# An antibody Fv against CyaY

CyaY is a bacterial relative of frataxin involved in iron-sulfur cluster assembly. The site considered here spans the ends of two helices and the adjoining loops, with an acidic stretch beside a largely nonpolar one.

Target sequence: MTDTEFLDHAEKLLLAVEQGCDRINDTTDADLDAQRSGGMVTITFPNRSQIVINLQKPLHEIWMAAQSGGYHYRLEDGAWKDTKGDGEFFAALTRDASRQSGMPLVFSAS

Starting Fv: VH: QVQLVQSGAEVKKPGASVKVSCKASGYTITDHSMNWVRQATGQGLEWMGWMLKKRGHTGYAQKFQGRVTMTRNTSISTAYMELSSLRSEDTAVYYCARTTSYYGDKYFVGMDVWGQGTTVTVSS VL: QSVLTQPPSVSAAPGQKVTISCSGSSSDFEFYFIYWYQQLPGTAPKLLIYSNSNRLSGIPDRFSGSKSGTSATLGITGLQTGDEADYYCGTIVNSDIPYFVFGGGTKLTVL

Folding the sequences together gives this model.
Amino acid sequence: MTDTEFLDHAEKLLLAVEQGCDRINDTTDADLDAQRSGGMVTITFPNRSQIVINLQKPLHEIWMAAQSGGYHYRLEDGAWKDTKGDGEFFAALTRDASRQSGMPLVFSAS
Amino acid sequence: QVQLVQSGAEVKKPGASVKVSCKASGYTITDHSMNWVRQATGQGLEWMGWMLKKRGHTGYAQKFQGRVTMTRNTSISTAYMELSSLRSEDTAVYYCARTTSYYGDKYFVGMDVWGQGTTVTVSS
Amino acid sequence: QSVLTQPPSVSAAPGQKVTISCSGSSSDFEFYFIYWYQQLPGTAPKLLIYSNSNRLSGIPDRFSGSKSGTSATLGITGLQTGDEADYYCGTIVNSDIPYFVFGGGTKLTVL
């Protein structure tokens, strides 16, 4: 995968995260605050906890930092898979965002 | 100090509508979401829907979709639930309940303040 | 057809411990945050436990909540006759449009 291909896929992921926060804010009281800075999205929850998602161009990875820990993802067969496990990025984001908000949330690839 | 006071009992005929009010005191009504929950005699609790605090968006249980409307008038700190096309099965006690979404370092406390209930009887 | 299933009744003697179960479908239960409500006869429900295990301020520590696998549990120790009530679990269901749901309720008898 070229750097250009990685950046295109990573941008789609970051946009899907931002759009997911907007959708959640329209249908729940979760009150997510998503801030975009270049290749990074920071989600801030009302309890002041955060999830930070950023791209790592040299590695062709997406990194996620949540209260539960730090995770790294690579694009494999059309999905962002955990480099150290069998998890998928949007499933992991769904789990951690739900825990940090105290209500069930759903994030998905657009 | 926080209190929800509901309107009085109603008797309705099948096919009519009922509008129950819930007056909030001790807080600003737009700071917390409001739920409506009903309970028929000898039956369990049934969630009907909510009005979200942020922009006042509503979400209704599928069973009541198309028959229930939840509104509020912020100038008089009052929430309303209107149920149309009433049937005998709608005979129940109707509660308003405030959700506290955030408190200190804790998130989404749940329905922690309840109104006293409003009995609605639907009979021919 | 409840998303949450509770036994219809439980009983125990004063001073004993009782548990009340709340179970759901295995696919979504991991994401549920379970709430427990007490309803004394003729009164509005009262929140006891939020987010699986957190006691609301003012609730005695003999009430406890837990969640494991596909089941959540309300525990009550040192039972008193004043604990006779209906107990409901509840949660927000993760679907296209989120909604709240109660379990069917459990009648606790202290005998």
């Amino acid at each position: 995968m070229t750097d250009t291909e990685f950046l295109d896929h990573a941008e789609k992921l970051l946009l899907a995260v931002e759009q997911g926060c907007d959708r959640i804010n329209d249908t729940t009281d979760a009150d997510l605050d998503a801030q975009r800075s270049g290749g990074m999205v920071t989600i801030t929850f009302p309890n002041r906890s955060q999830i930070v998602i950023n791209l790592q161009k040299p590695l062709h990875e997406i990194w996620m930092a949540a209260q539960s820990g730090g995770y790294h993802y690579r694009l494999e067969d059309g999905a962002w898979k955990d480099t150290k496990g069998d998890g998928e990025f949007f499933a992991a984001l769904t789990r951690d965002a739900s825990r940090q908000s105290g209500m069930p949330l759903v994030f998905s690839a657009s | 100090q926080v209190q929800l006071v509901q309107s009085g009992a109603e008797v309705k005929k099948p096919g009519a509508s009922v509008k129950v009010s819930c007056k909030a005191s001790g807080y600003t009504i737009t700071d917390h979401s409001m739920n409506w929950v009903r309970q028929a005699t000898g039956q369990g609790l049934e969630w009907m829907g909510w009005m979200l605090k942020k922009r006042g968006h509503t979400g209704y249980a599928q069973k009541f979709q198309g028959r229930v409307t939840m509104t509020r008038n912020t100038s008089i700190s009052t929430a309303y639930m209107e149920l149309s096309s009433l049937r005998s099965e709608d005979t129940a006690v109707y509660y308003c309940a405030r959700t506290t979404s955030y408190y200190g370092d804790k998130y989404f406390v749940g329905m922690d303040v309840w109104g006293q209930g409003t009995t609605v009887t639907v009979s021919s | 057809q409840s998303v949450l299933t509770q036994p219809p009744s439980v009983s125990a003697a004063p001073g004993q411990k009782v548990t009340i179960s709340c179970s759901g479908s295995s696919s979504d239960f991991e994401f549920y945050f379970i709430y427990w409500y007490q309803q004394l006869p003729g009164t509005a429900p009262k929140l006891l436990i939020y987010s699986n295990s957190n006691r609301l301020s003012g609730i005695p520590d003999r009430f406890s909540g837990s969640k494991s696998g596909t089941s959540a549990t309300l525990g009550i120790t040192g039972l008193q006759t004043g604990d006779e009530a209906d107990y409901y679990c509840g949660t927000i269901v993760n679907s296209d449009i989120p909604y709240f749901v109660f379990g069917g309720g459990t009648k606790l008898t202290v005998l």

Nothing here is measured in a laboratory: every structure and every effect is a computed prediction. Residues are numbered sequentially along each chain, not by an antibody scheme.

In the starting complex, the heavy chain meets the target's acidic stretch, Asp26 to Asp31, and reaches Pro46, Asn47 and Met103. The light chain covers the helix at Arg95 and Ser98 and the loop from Gly102 to Val106. Each mutant is built on the incumbent, the best design so far, and its substitutions carry forward only if it replaces that design.

## The rim and the acidic stretch

The complex bearing heavy-chain Lys106Ile and light-chain Glu30Asp is predicted to be looser than the starting one. Lys106 has no stable partner, and Glu30 only grazes the target's Arg99. The mutant has no reliable modelled pose, and these sparse contacts do not explain the loss.

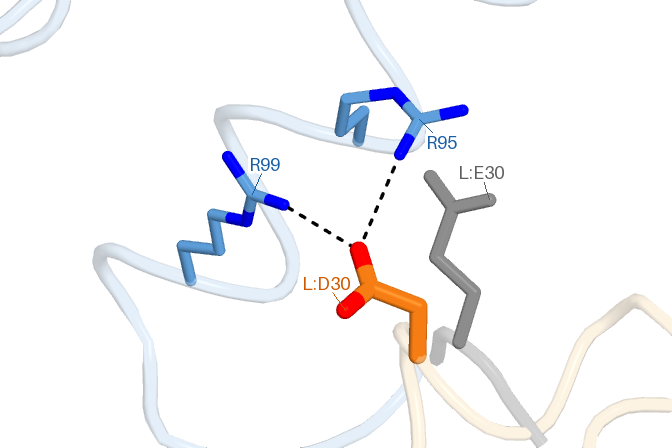
Light-chain Glu30Asp near Arg95 and Arg99, with the old side chain in gray, the new one in orange and target residues in blue. The close-ups each come from a single predicted structure, whose polar contacts are dashed; the text goes by what most predictions agree on, which may be fewer bonds.

The heavy-chain Leu52Lys mutant is expected to underperform the incumbent. In CDR-H2, Leu52 rests against the target's Thr27 and Thr28. The mutant cannot be placed with confidence, but a branched hydrocarbon probably fits these threonines better than a long, flexible, charged side chain.

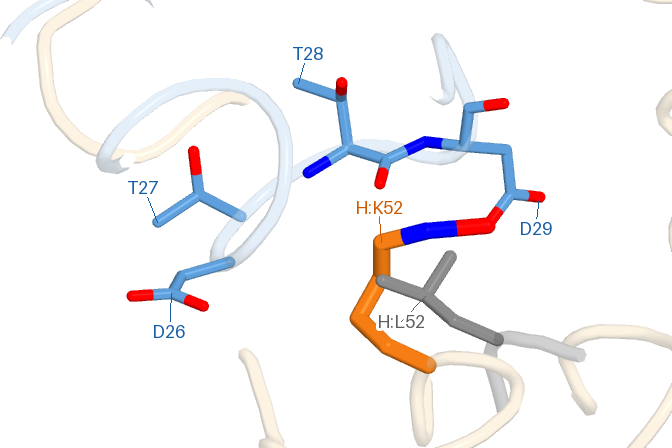
Heavy-chain Leu52Lys beside target Asp26, Thr27, Thr28 and Asp29.

There is reason to expect that heavy-chain Ser33Leu with light-chain Asn94Ala makes binding stronger. Position 33 gives up its hydrogen bond to the target's Asp29, while position 94 keeps Pro104 and exchanges Val106 for Leu105. Elsewhere, heavy-chain Tyr107 gains packing against Asn47, heavy-chain Phe108 against Asp29, and light-chain Ile92 against Met103. Alanine may suit the nonpolar loop better than an amide, though neither substitution can be credited alone. This mutant becomes the incumbent.

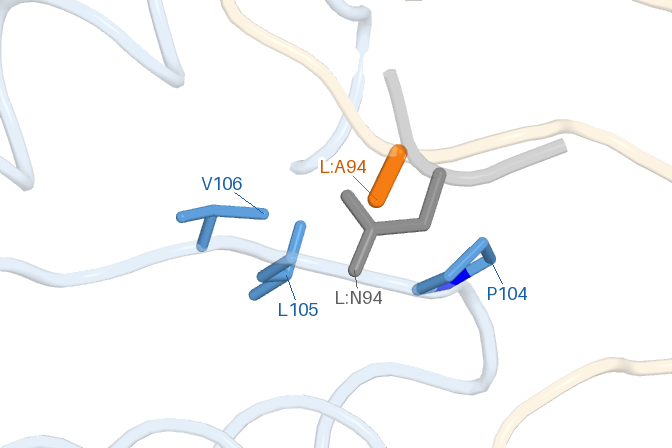
Light-chain Asn94Ala beside target Pro104, Leu105 and Val106.

## CDR-H3 and its neighbours

With heavy-chain Tyr102Leu, the complex is predicted to be far looser than the incumbent's. Tyr102 now lies against the target's Ala30 and Pro46 and hydrogen-bonds to the Ala30 backbone. Leucine offers neither a flat ring nor a hydroxyl, which suggests that hydrophobicity alone is insufficient here.

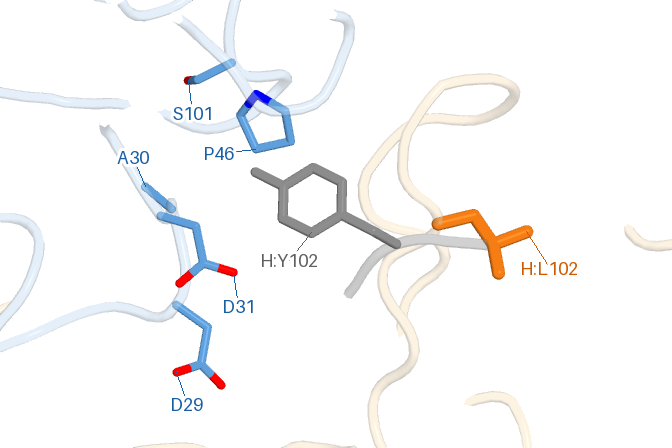
Heavy-chain Tyr102Leu, laid onto the incumbent's pose, near target Ala30 and Pro46.

The binder with heavy-chain Tyr107Arg and light-chain Phe31Met and Ala94Arg is expected to fall short of the incumbent. Tyr107 both packs against and hydrogen-bonds to the target's Asn47, Phe31 leans on Arg95, and Ala94 touches Pro104 and Leu105. No dependable pose emerges. Arginine may be costly to bury beside the nonpolar loop, but any of the three changes could be responsible.

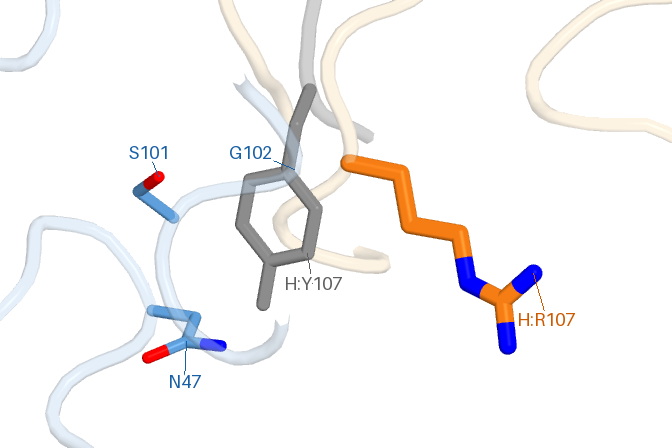
Heavy-chain Tyr107Arg near target Asn47, Ser101 and Gly102.

Heavy-chain Tyr102Trp with light-chain Glu30Tyr can be expected to make binding much weaker. Glu30 has no persistent contact in the incumbent, so suspicion falls on position 102. Tryptophan is aromatic, but it is larger than tyrosine and may reproduce neither its fit at the target's Pro46 nor its bond to Ala30.

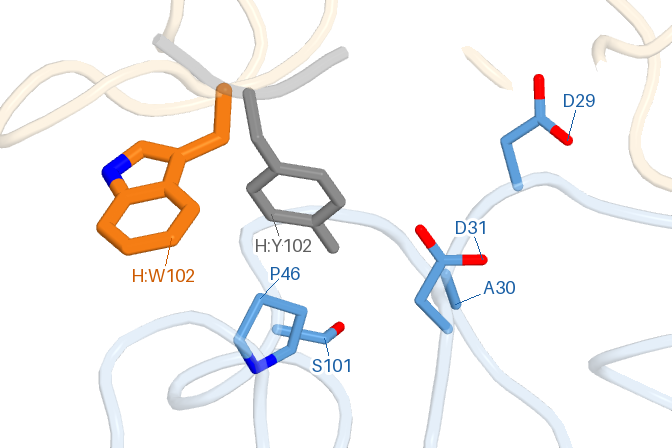
Heavy-chain Tyr102Trp, laid onto the incumbent's pose, near target Ala30 and Pro46.

The complex bearing heavy-chain Leu33His and Ser101Lys is predicted to be far looser than the incumbent's. Both original residues just brush the target's Asp29. Crowding around that aspartate is plausible, although the mutant's placement is too uncertain to show it.

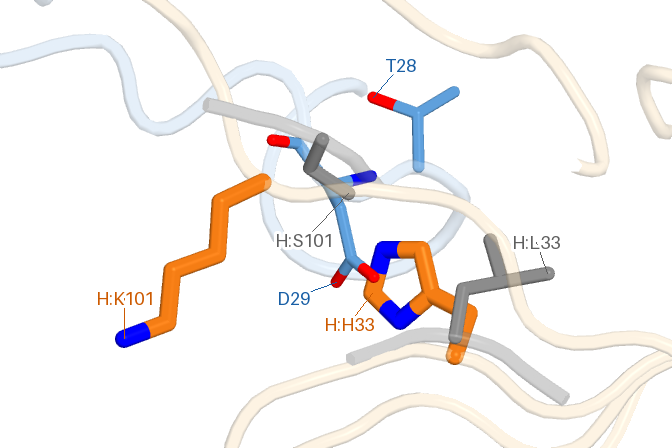
Heavy-chain Leu33His and Ser101Lys, laid onto the incumbent's pose, beside target Thr28 and Asp29.

With heavy-chain Ser101Lys alone, the binder is expected to trail the incumbent by a wide margin. This substitution is therefore enough for a large loss without His33. A positive charge might seem apt near the target's Asp29, but the space that holds serine probably cannot take lysine.

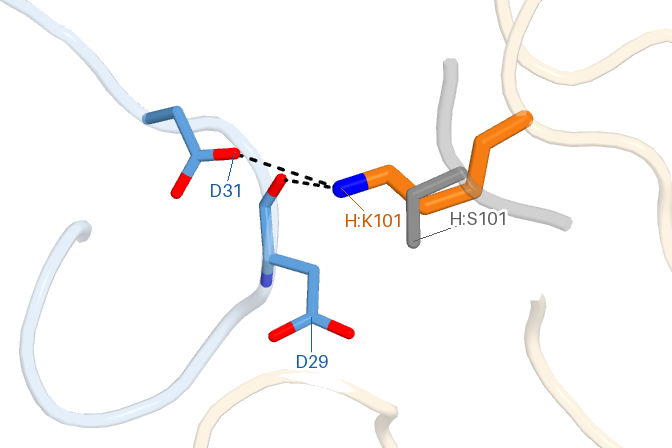
Heavy-chain Ser101Lys near target Asp29 and Asp31.

There is reason to expect much weaker binding from heavy-chain Tyr102Phe and Phe108Trp with light-chain Phe33Pro. In the incumbent, Phe108 spans the target's Asp29, Ala30 and Met103, while Phe33 covers Ser98, Gly102 and Met103. The mutant enlarges one ring, removes another and deletes the Tyr102 hydroxyl, so no single cause can be assigned.

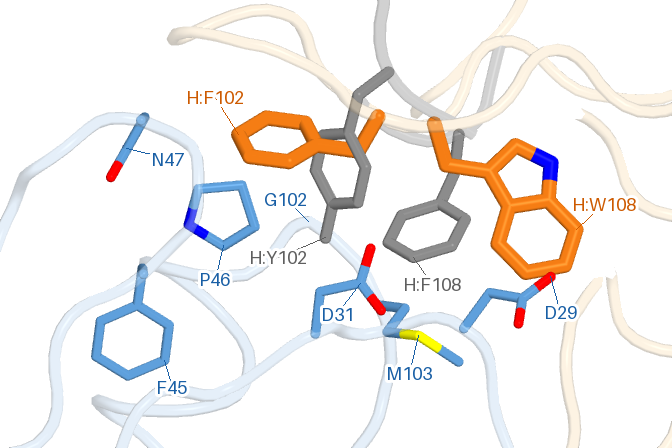
Heavy-chain Phe108Trp and Tyr102Phe, laid onto the incumbent's pose, near target Asp29, Pro46 and Met103.

With heavy-chain Ser101Arg and Phe108Ser and light-chain Ile92Tyr, the computed complex is far looser than the incumbent's. Arginine again brings a long cation to the position beside the target's Asp29, and serine cannot cover the surface that Phe108 does. Tyrosine may also fit poorly where Ile92 meets Met103 and Pro104.

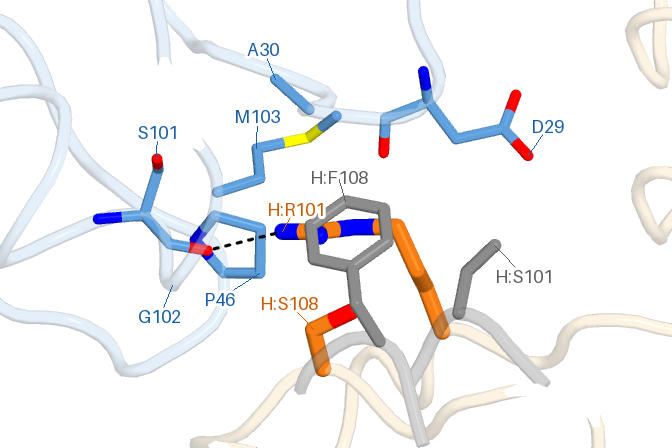
Heavy-chain Phe108Ser and Ser101Arg near target Asp29, Ala30 and Met103.

The binder with heavy-chain Phe108Leu and light-chain Ala94Gly is predicted to underperform the incumbent severely. Both substitutions remove nonpolar surface: the ring between the target's Ala30 and Met103, and the methyl against Pro104 and Leu105. Poorer packing is a reasonable inference, though there is no trustworthy pose to confirm it.

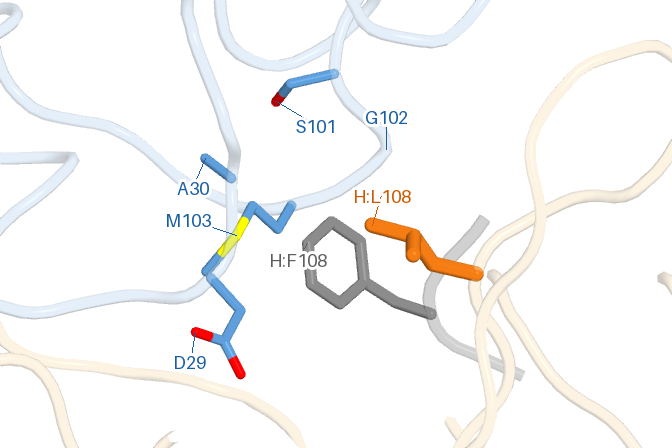
Heavy-chain Phe108Leu, laid onto the incumbent's pose, near target Asp29, Ala30 and Met103.

Heavy-chain Tyr102Phe with light-chain Ala94Ser is expected to weaken binding greatly. One hydroxyl disappears where tyrosine bonds to the target's Ala30 backbone, and another appears at the position facing Pro104 and Leu105. Either small change in polarity could matter, and the pair does not separate them.

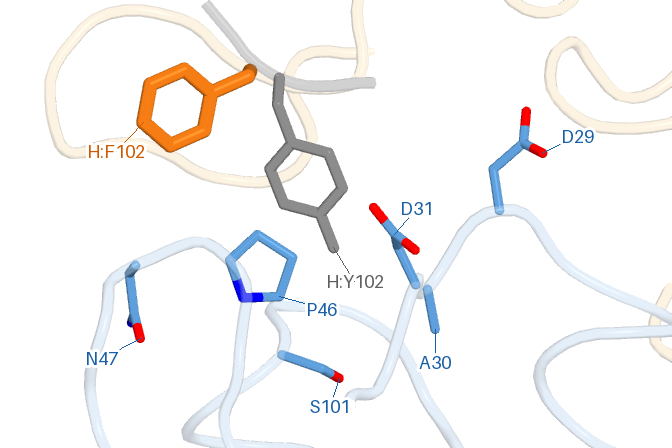
Heavy-chain Tyr102Phe near target Ala30, Pro46 and Asn47.

## The Arg95 helix and the Met103 patch

The complex bearing light-chain Phe31Leu is predicted to be tighter than the incumbent's. Leucine keeps the CDR-L1 contact with the target's Arg95, so a ring appears unnecessary there. Heavy-chain Tyr107 gains packing against Gly102 while light-chain Ile92 loses Met103, suggesting that the smaller residue lets the Fv settle differently. This mutant becomes the incumbent.

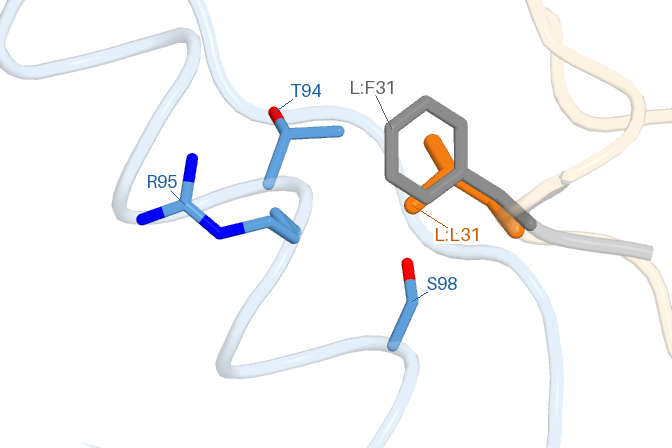
Light-chain Phe31Leu beside target Thr94, Arg95 and Ser98.

The mutant with heavy-chain Gly104Ser and Phe108Thr and light-chain Ser95Trp is expected to bind far less well than the incumbent. Gly104 has no regular partner, and Ser95 only skims the target's Val106. Loss of the Phe108 ring from Asp29, Ala30 and Met103 is the simplest explanation, although replacing glycine or adding tryptophan could also disturb a loop.

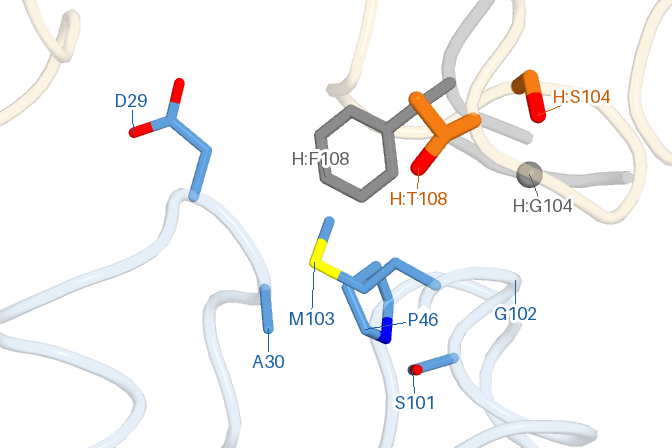
Heavy-chain Phe108Thr and Gly104Ser near target Asp29, Ala30, Pro46 and Met103.

There is reason to expect that heavy-chain Leu33Ser, Asp105Gly and Val109Tyr together strengthen binding. Ser33 recovers its hydrogen bond to the target's Asp29, and Tyr109 reaches Asp29, Gly102 and Met103, where valine makes no lasting contact. Position 105 has no steady partner either way, though shedding a negative charge may help near an acidic surface. Light-chain Ile92 regains Met103 and light-chain Pro98 gains Thr27, while heavy-chain Tyr107 loses packing against the target's Ser101 and Gly102. The credit belongs to the set, and all three pass into the new incumbent.

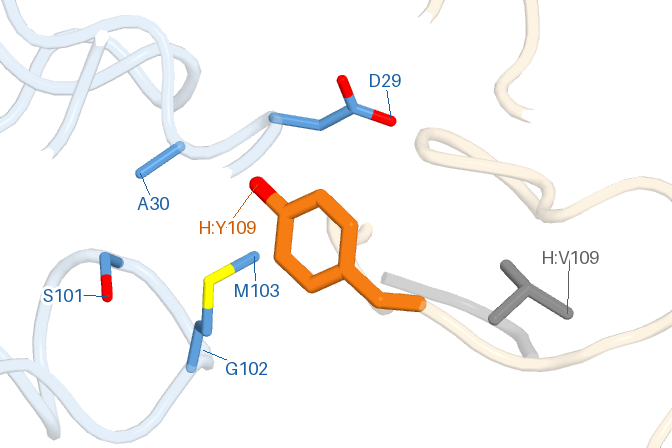
Heavy-chain Val109Tyr, with the previous binder laid onto the new pose, near target Asp29, Gly102 and Met103.

## CDR-H2 and CDR-L3

With heavy-chain Leu52Phe, Lys53Arg and His57Ile, the complex is predicted to be far looser than the incumbent's. Phe52 still meets the target's Thr27 and Thr28. Arg53 keeps the salt bridge to Asp31 and adds one to Asp29, but loses the backbone hydrogen bond there. Ile57 touches Asp26 without histidine's bond to its backbone. Elsewhere, heavy-chain Tyr109 gains a bond to the backbone of the target's Ser101, and light-chain Ile92 loses Met103. The lost CDR-H2 hydrogen bonds may outweigh the additions.

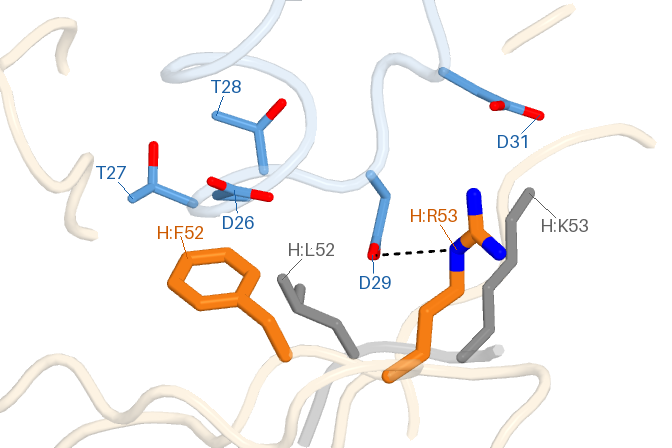
Heavy-chain Leu52Phe and Lys53Arg beside target Thr27, Thr28, Asp29 and Asp31.

The binder with light-chain Ala94Leu is predicted to outbind the incumbent. Alanine at this stage touches only the target's Pro104, whereas leucine extends across Pro104, Leu105 and Val106, probably burying more nonpolar surface. Also in the light chain, Leu31 gains the target's Ser98, Asp96 forms a backbone hydrogen bond with Arg23, and Ile97 takes over Thr27 from Pro98. The substitution is kept.

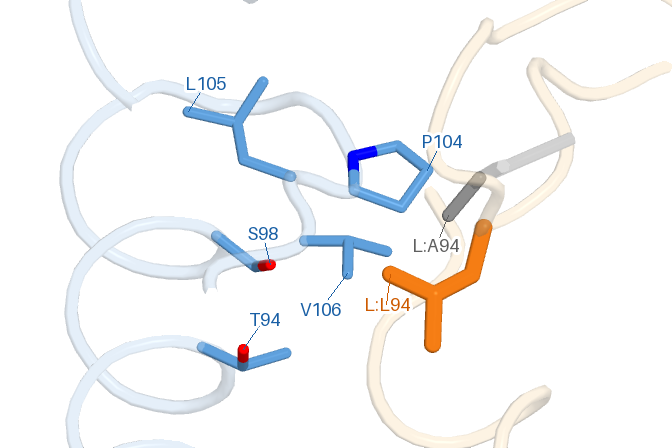
Light-chain Ala94Leu beside target Pro104, Leu105 and Val106.

## The interface as a whole

This Leu94 mutant is the best design overall, with a confidently modelled interface and far better predicted binding than the start. Its net substitutions are heavy-chain Asp105Gly and Val109Tyr and light-chain Phe31Leu and Asn94Leu.

Final Fv: VH: QVQLVQSGAEVKKPGASVKVSCKASGYTITDHSMNWVRQATGQGLEWMGWMLKKRGHTGYAQKFQGRVTMTRNTSISTAYMELSSLRSEDTAVYYCARTTSYYGGKYFYGMDVWGQGTTVTVSS VL: QSVLTQPPSVSAAPGQKVTISCSGSSSDFELYFIYWYQQLPGTAPKLLIYSNSNRLSGIPDRFSGSKSGTSATLGITGLQTGDEADYYCGTIVLSDIPYFVFGGGTKLTVL

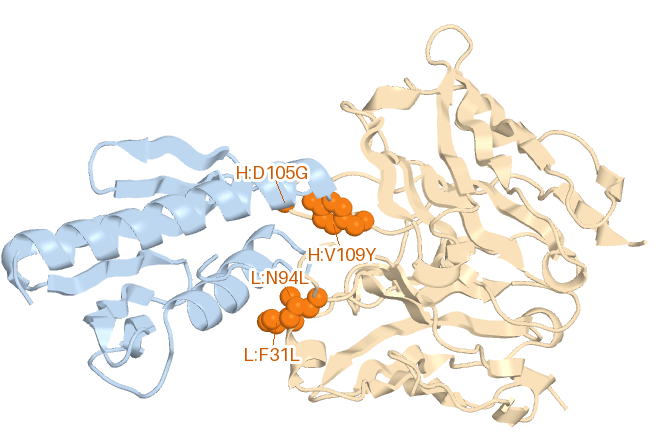
The final complex, with the target in pale blue, the binder in pale orange and side chains that differ from the start as orange spheres.

Along the target's acidic stretch, the predictions favor well-placed polar partners: heavy-chain Ser33 and His57 for hydrogen bonds and Lys53 and Arg55 for salt bridges, with nonpolar Leu52 against the threonines.

In CDR-H3 they favor a small residue at heavy-chain 101 and aromatic residues at 102, 107, 108 and 109. Every mutant that replaces Tyr102 or Phe108 fares far worse. Phe108 is never changed alone, however, and neither its packing nor Tyr102's bond to the target's Ala30 is among the final contacts.

From the light chain they favor aliphatic side chains: Leu31 against the target's Arg95 helix, and Ile92 and Leu94 along Met103 to Val106, with light-chain Phe33 retained alongside.

The predictions argue against lysine at heavy-chain 52 or 101 despite the nearby acids, against giving up the CDR-H2 hydrogen bonds and, more tentatively, against glycine or polar residues at light-chain 94.